A lone arginine stands among the glutamates of one helix in the target, a DUF424 domain-containing protein from Candidatus Micrarchaeota. An antibody Fv binds across this helix in the starting model. Every structure and outcome here comes from computation, and none has been measured.

Target: MLLMKIFKKKNEKIVAVCDAELIGKVLREGELVLNLEKYADFYNGEQADEESVERELLTATSINLVGDKATGIAKRMKLVRDSDIKRIQKVPHVQVYRI

Starting antibody: VH: QVQLQQSGSELVRPGASVKLSCKASGYTATYDYAHWVKQRPGQGLEWIGTIDLNNRATYYDEKFKNKATLTVDTSSSTAFMQLSSLTSEDSAVYFCTRLMVDSENRRLYMYWGQGTLVTVSA VL: QAVVTQESALTTSPGETVTLTCRSSTGADLSRYIVNWVQEKPDHFFTGLIGDTNNRMPGVPARFSGSLIGHKAALTITGAQTEDESVYFCALQRVRSLVFGGGTKLTVL

Backbone model:
Amino acid sequence: MLLMKIFKKKNEKIVAVCDAELIGKVLREGELVLNLEKYADFYNGEQADEESVERELLTATSINLVGDKATGIAKRMKLVRDSDIKRIQKVPHVQVYRI
Amino acid sequence: QVQLQQSGSELVRPGASVKLSCKASGYTATYDYAHWVKQRPGQGLEWIGTIDLNNRATYYDEKFKNKATLTVDTSSSTAFMQLSSLTSEDSAVYFCTRLMVDSENRRLYMYWGQGTLVTVSA
Amino acid sequence: QAVVTQESALTTSPGETVTLTCRSSTGADLSRYIVNWVQEKPDHFFTGLIGDTNNRMPGVPARFSGSLIGHKAALTITGAQTEDESVYFCALQRVRSLVFGGGTKLTVL
Repeated sequence: MLLMKIFKKKNEKIVAVCDAELIGKVLREGELVLNLEKYADFYNGEQADEESVERELLTATSINLVGDKATGIAKRMKLVRDSDIKRIQKVPHVQVYRI
Repeated sequence: QVQLQQSGSELVRPGASVKLSCKASGYTATYDYAHWVKQRPGQGLEWIGTIDLNNRATYYDEKFKNKATLTVDTSSSTAFMQLSSLTSEDSAVYFCTRLMVDSENRRLYMYWGQGTLVTVSA
Repeated sequence: QAVVTQESALTTSPGETVTLTCRSSTGADLSRYIVNWVQEKPDHFFTGLIGDTNNRMPGVPARFSGSLIGHKAALTITGAQTEDESVYFCALQRVRSLVFGGGTKLTVL
């Protein structure tokens, strides 16, 4: 299950997508921290299926994706490359501005 | 300006196959999806299937799954539909419509081809 | 498998404002769809009017506007003209599927 939140301002569309099971987790690896508890509101949007996520990513200007399902959609769309994906505790995340 | 050019009319016999084409020009898109649509006389529009020109994935309506085969030549921005085992029920006008995401403004545009008449006659 | 419902026919007069509607038979939230509007003119000539909900296609007159009102999509013609007499289809589109309405025959008298 995926959660999707969309932020629009003027000429910007930010699409944030998170695998739902990751909400509320704090991921740490060395000095790197991905705090999905503190930043839950950024990701805790509407339930979305993969097709709905794909639809919104088509027109996004910036993306922020966390989890295997969320990042996998963007890879299949060729929106991101493997080099764009960072991992903390094996959880992939992508943050790309002005794509 | 975007132009979709579909291939010419076909007159074919029952049991034959036909391959229709849909070439897009005048556009630079980040995503391009070709939908194929059937219109029989006096009837509405039926979606046949979709091919994603970016990754070549195909999606079919269930009733056309064994009738239509969608392919693409990405270098020429041309989508193809092969219809097999033709019967009189396949006589129709077939439209190509393209959902495109403009590379500059990121908006969704939907363009229509002129249609291709297929007549299946014994 | 949703059925897309449109008015079968509407009549208006030159200069009047007319609104065509489009909805899913299941009452689905249409904000999840790419909602297209397309005009069919004689000889199977289809012209896209609205590419996504309210995004007017290039070259389409400004009197055509799209909107989403509740769980219904709408095409509004502000100041209808005699050449607007046509059949208008809406389509509910997901990335991987497309479902058309039955079309609305608009008469302008």

Numbering is sequential along each chain. Antibody residues are marked heavy or light, and the rest are the target's. That arginine is Arg55, with Glu50, Glu51 and Glu54 on one side and Leu58 on the other. Each candidate is compared with the parent sequence, the best design so far.

## Two glutamines

What comes of swapping heavy Asn55 to Gln and light Ile34 to Gln? The candidate ranks lower and is dropped. Heavy Asn55 hydrogen-bonds to the Arg76 backbone, and light Ile34 rests against Arg55. Extra length may spoil the first contact, or polarity the second, but the new complex is too uncertain to say.

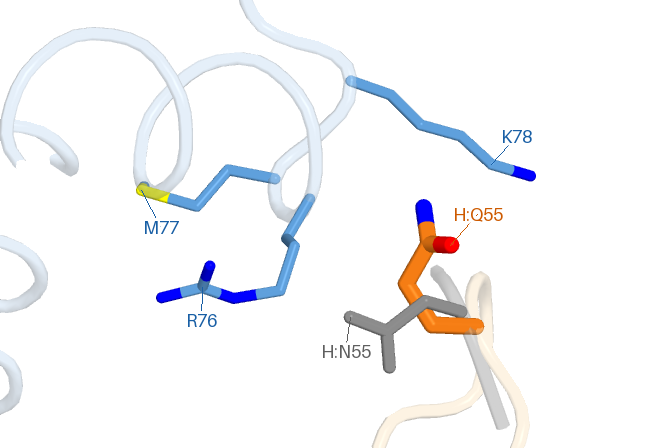
Heavy Asn55 to Gln, overlaid on the parent pose near Arg76, Met77 and Lys78, with the old side chain gray, the new orange and the target blue. Only one of the repeated predictions is pictured each time, with dashes for its possible hydrogen bonds; the text follows the consensus of the predictions, so the two can differ.

## Proline in CDR-L3

How does light Val95 to Pro fare? It is predicted to boost binding greatly and is carried forward. Valine packs against Glu54 and Arg55 and makes a backbone hydrogen bond to Glu51. Proline, lacking an amide hydrogen, gives up that bond but packs against all three. Heavy Arg106 also reaches Thr61, and heavy Leu108 reaches Leu58. The ring probably stiffens the loop in a shape that suits the helix.

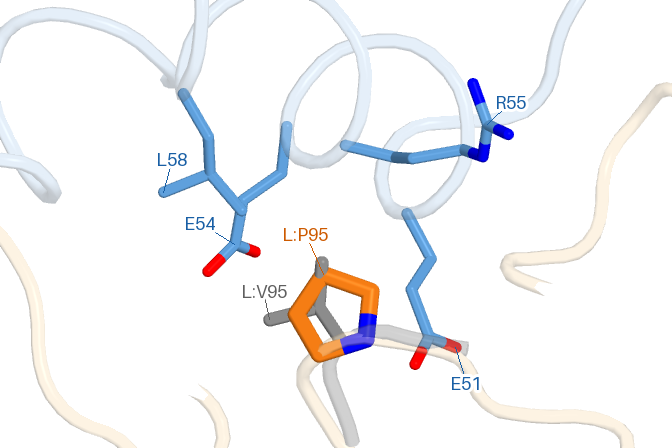
Light Val95 to Pro beside Glu51, Glu54, Arg55 and Leu58.

## Two aspartates

What if we swap heavy Asp52 to Val and light Asp29 to Ser? The result is a better predicted binder and becomes the parent sequence. Heavy Asp52, in CDR-H2, sits near the equally negative Glu54, so valine plausibly relieves repulsion without making a lasting contact itself. Light position 29 has no steady contact either way, though the pairing leaves the credit open. Heavy Tyr31 gains Leu79 and heavy Asn55 gains Lys78, while heavy Asn54 loses its hydrogen bonds and heavy Arg106 leaves Thr61.

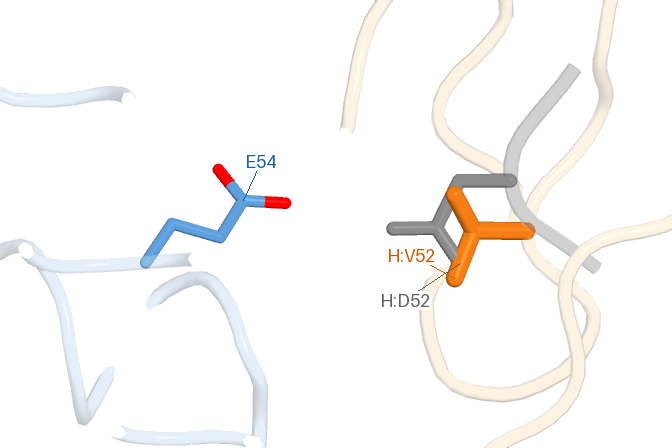
Heavy Asp52 to Val near Glu54.

## Threonine in CDR-L2

Does light Thr53 to Ala matter? It ranks about level, so the parent sequence stays. Neither residue touches the target consistently, which likely explains the indifference.

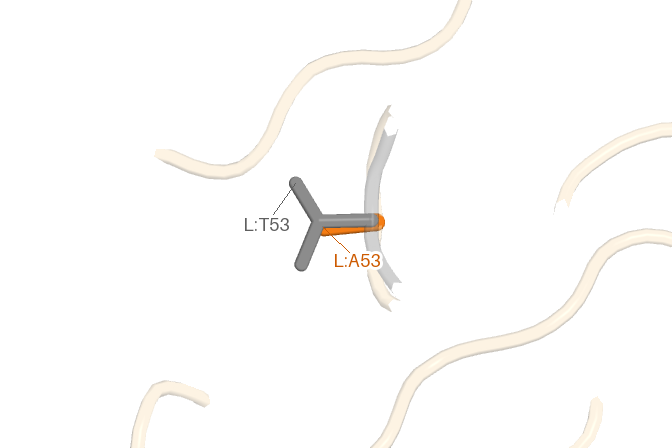
Light Thr53 to Ala, with no target residue near enough to show.

## CDR-H1 and CDR-H2

Where do heavy Tyr31 to Glu and heavy Asn54 to Thr lead? They are predicted to destabilize the complex severely. Heavy Tyr31 covers Leu58, Met77 and Leu79 and hydrogen-bonds to the Met77 backbone, whereas glutamate keeps only Leu58. Heavy position 54 merely grazes the target before and after, so the likelier cause is a charge replacing a ring on a hydrophobic patch.

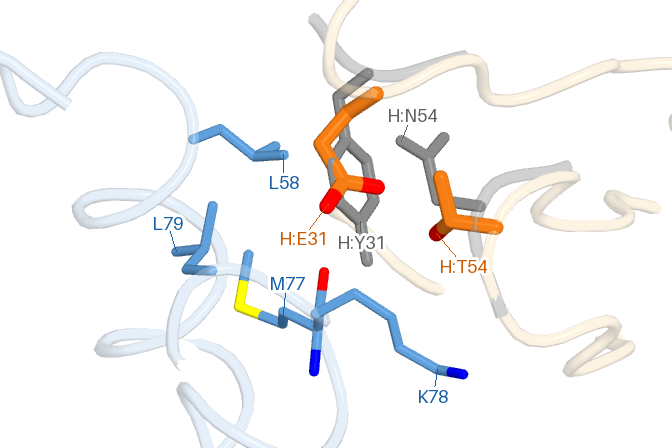
Heavy Tyr31 to Glu and heavy Asn54 to Thr beside Leu58, Met77, Lys78 and Leu79.

## Glutamate and histidine

What about heavy Asn55 to Glu with light Arg96 to His? This candidate ranks far lower. In the parent sequence, light Arg96 of CDR-L3 forms salt bridges with Glu50 and Glu54, which a shorter, mostly neutral histidine would struggle to replace. Glutamate, in turn, cannot donate heavy Asn55's hydrogen bond to the Arg76 backbone. No reliable pose emerges, so both explanations remain inferences.

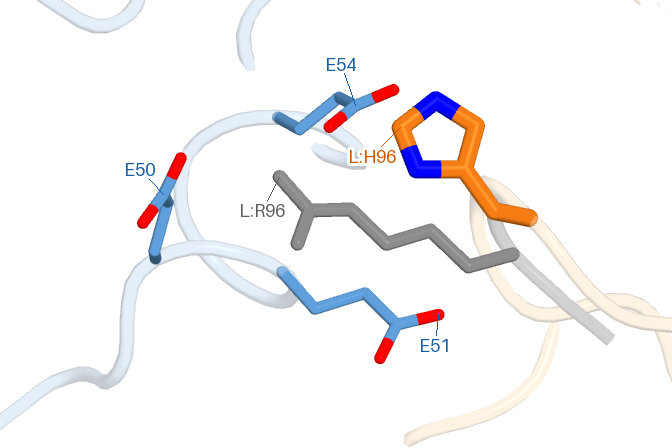
Light Arg96 to His, overlaid on the parent pose near Glu50, Glu51 and Glu54.

## Both third loops

Suppose we swap heavy Leu108 to Tyr and light Arg96 to Pro: what follows? The pair is expected to hurt badly, and the antibody shifts to another pose. Light Pro96 lies against Met77 and Lys78, with the arginine's salt bridges gone. Heavy Tyr108 keeps leucine's contact with Thr59 and adds Leu58 and the Arg55 backbone, which apparently cannot compensate.

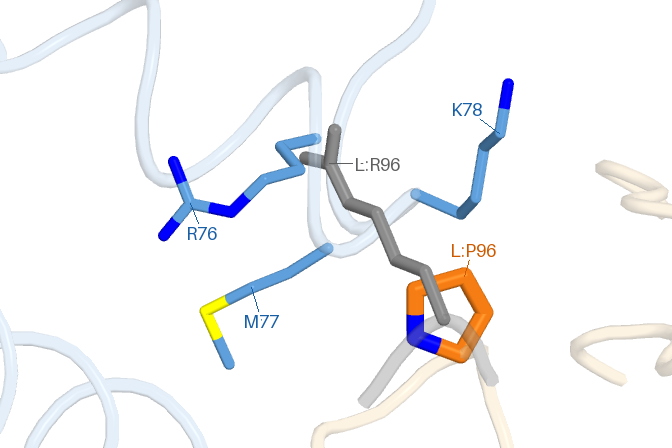
Light Arg96 to Pro near Arg76, Met77 and Lys78, with the parent antibody overlaid on the new pose.

## A tyrosine out, a tyrosine in

How do heavy Tyr33 to Leu and heavy Arg106 to Tyr compare with the parent sequence? They make a much poorer predicted binder, with no dependable pose. Heavy Tyr33 packs on Leu58 and hydrogen-bonds to Glu54, a bond leucine's side chain cannot make. Heavy Arg106 bonds to the backbone of Ala60 and Ile99, where tyrosine offers fewer donors. Either loss could be responsible.

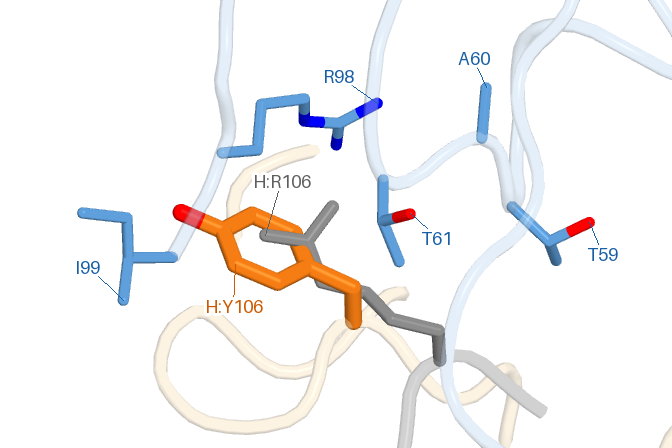
Heavy Arg106 to Tyr near Thr59, Ala60, Thr61, Arg98 and Ile99.

## Two light-chain arginines

What is the effect of light Arg32 to Ala with light Arg96 to Tyr? Together they are predicted to diminish binding. Light position 32 only brushes Arg55 in either form. Light Tyr96 keeps the contacts with Glu51 and hydrogen-bonds to Glu54 and Arg76, but forfeits both salt bridges. Neutral hydrogen bonds seem an incomplete substitute for positive charge here.

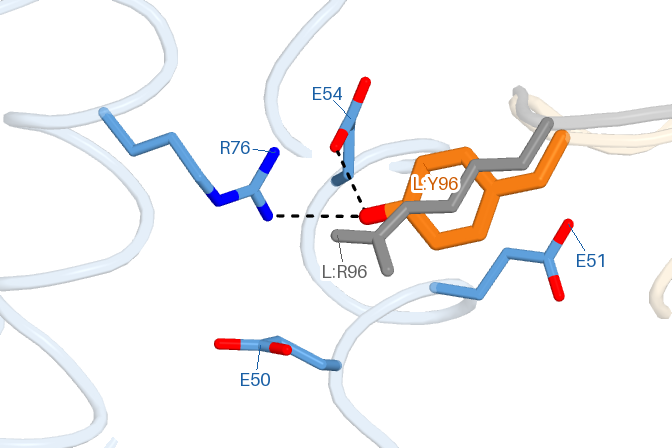
Light Arg96 to Tyr among Glu50, Glu51, Glu54 and Arg76.

## A charge reversal

What does heavy Glu104 to Arg do? Predicted binding is essentially unchanged, and the swap is not kept. Light Arg94 picks up a hydrogen bond to Ser52, but neither side chain at this CDR-H3 position engages the target steadily. Added positive charge apparently needs a partner within reach.

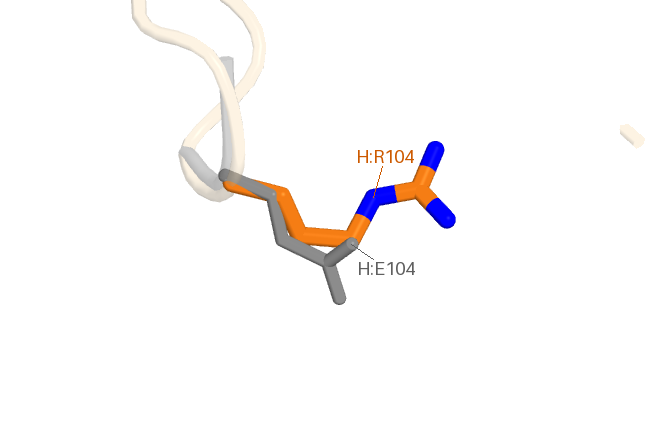
Heavy Glu104 to Arg, with no target residue close enough to draw.

## Phenylalanine and aspartate

How about heavy Tyr31 to Phe with heavy Asn105 to Asp? This pair is predicted to stabilize the complex and joins the parent sequence. Phenylalanine loses the hydrogen bond to Met77 yet still covers Leu58, Met77 and Leu79, suggesting that the ring matters more than the hydroxyl. Heavy position 105 has no steady contact, but its neighbor, heavy Arg106, trades the Ala60 bond for packing on Thr61. Light Arg94 gains a bond to Ser52. We cannot assign the gain to either swap alone.

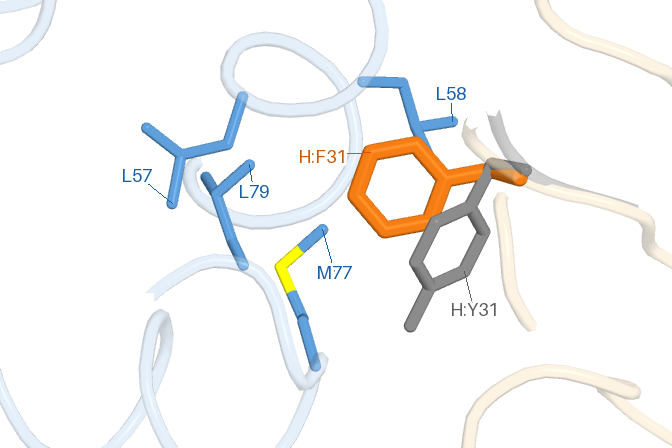
Heavy Tyr31 to Phe beside Leu57, Leu58, Met77 and Leu79.

## Arginine and glycine

What happens with heavy Phe31 to Arg and heavy Met110 to Gly? Predicted binding is sharply diminished. Arginine touches Leu58 and Leu79 and restores the bond to the Met77 backbone, but no longer packs on Met77. As with glutamate, charge seems ill suited to this patch. Heavy position 110 has no lasting target contact, though glycine there could loosen CDR-H3.

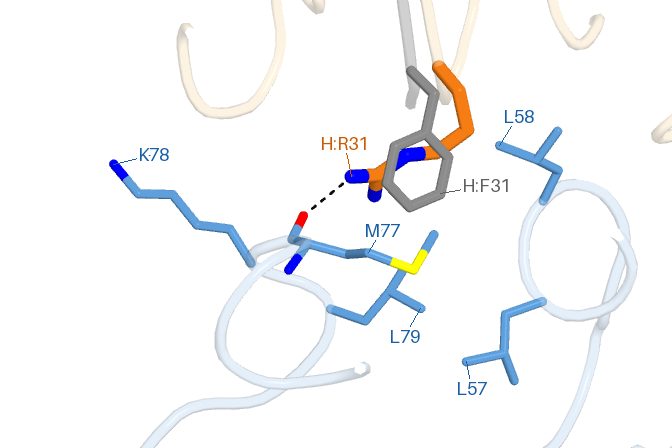
Heavy Phe31 to Arg beside Leu57, Leu58, Met77, Lys78 and Leu79.

## Neighbors in CDR-L3

Where does the candidate with light Arg94 to Gly and light Pro95 to Ile land? It ranks far lower and adopts a different pose. Light Arg94 forms salt bridges with Asp49 and Glu51 and a hydrogen bond to Ser52, while glycine holds nothing. Light Ile95 ends up against Ile99, off the helix. Losing charge and rigidity together probably unseats the loop.

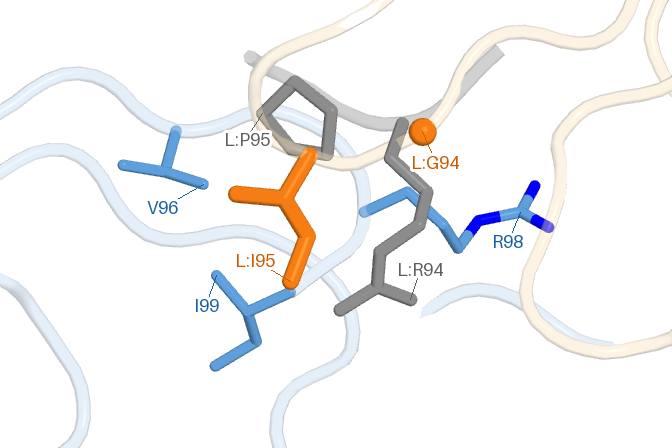
Light Pro95 to Ile and light Arg94 to Gly near the target's Val96, Arg98 and Ile99, with the parent antibody overlaid on the new pose.

## Threonine in CDR-H3

What does heavy Arg106 to Thr do on its own? It is expected to hurt greatly, and the model finds no trustworthy pose. Arginine packs against Thr61 and Ile99 and hydrogen-bonds to the backbone of Ile99, the target's last residue. Threonine presumably lacks the reach and hydrogen-bond donors for that job. This single swap shows how much the prediction depends on the arginine.

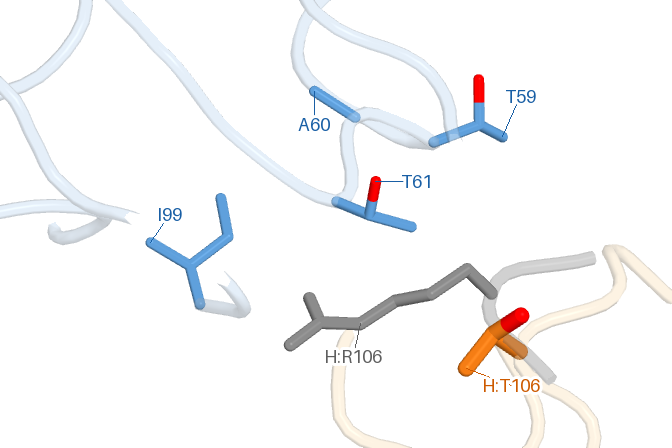
Heavy Arg106 to Thr, overlaid on the parent pose near Thr59, Ala60, Thr61 and Ile99.

## Tyrosine and lysine

What do we get from heavy Leu108 to Tyr with light Pro95 to Lys? We get a far poorer predicted binder whose placement is uncertain. Lysine might seem to suit Glu51 and Glu54, but it gives up proline's compact ring and brings positive charge near Arg55. Tyrosine may also be too bulky where leucine meets Thr59, though it is never tested alone.

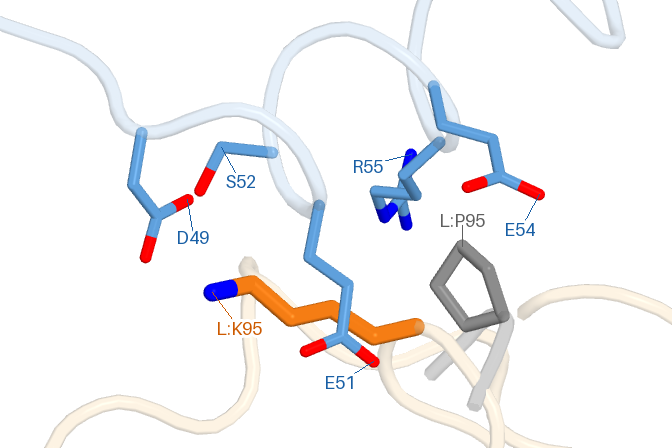
Light Pro95 to Lys, overlaid on the parent pose near Asp49, Glu51, Ser52, Glu54 and Arg55.

## What the target wants

The best design carries heavy Tyr31 to Phe, heavy Asp52 to Val, heavy Asn105 to Asp, light Asp29 to Ser and light Val95 to Pro. It ranks far higher than the start, with a confidently modelled interface.

Final antibody: VH: QVQLQQSGSELVRPGASVKLSCKASGYTATFDYAHWVKQRPGQGLEWIGTIVLNNRATYYDEKFKNKATLTVDTSSSTAFMQLSSLTSEDSAVYFCTRLMVDSEDRRLYMYWGQGTLVTVSA VL: QAVVTQESALTTSPGETVTLTCRSSTGASLSRYIVNWVQEKPDHFFTGLIGDTNNRMPGVPARFSGSLIGHKAALTITGAQTEDESVYFCALQRPRSLVFGGGTKLTVL

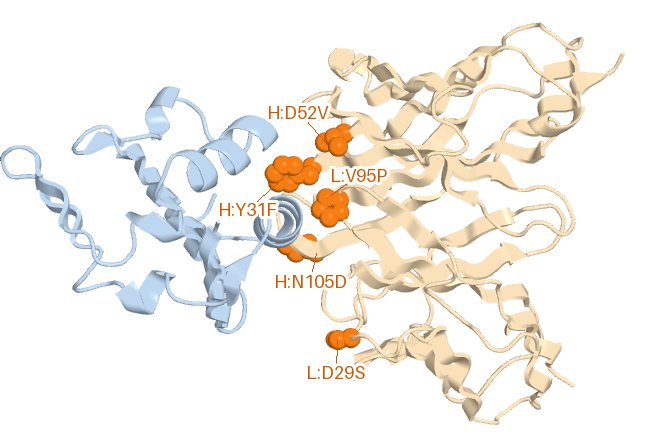
The final complex, with the target pale blue, the antibody pale orange and the changed side chains as orange spheres.

The predictions favor arginines at light 94 and 96, facing Asp49, Glu50, Glu51 and Glu54, with a rigid proline between them. They favor an aromatic ring at heavy 31 over Leu58, Met77 and Leu79, and a long arginine at heavy 106 reaching Ile99. Only the proline and heavy Arg106 are backed by single swaps.

Paired swaps also argue for keeping heavy Tyr33 by Glu54 and Leu58, heavy Asn55 by the Arg76 backbone, heavy Leu108 on Thr59 and light Ile34 on Arg55. The predictions disfavor an acid next to Glu54, a charge on the hydrophobic patch, and removing any arginine that anchors the interface.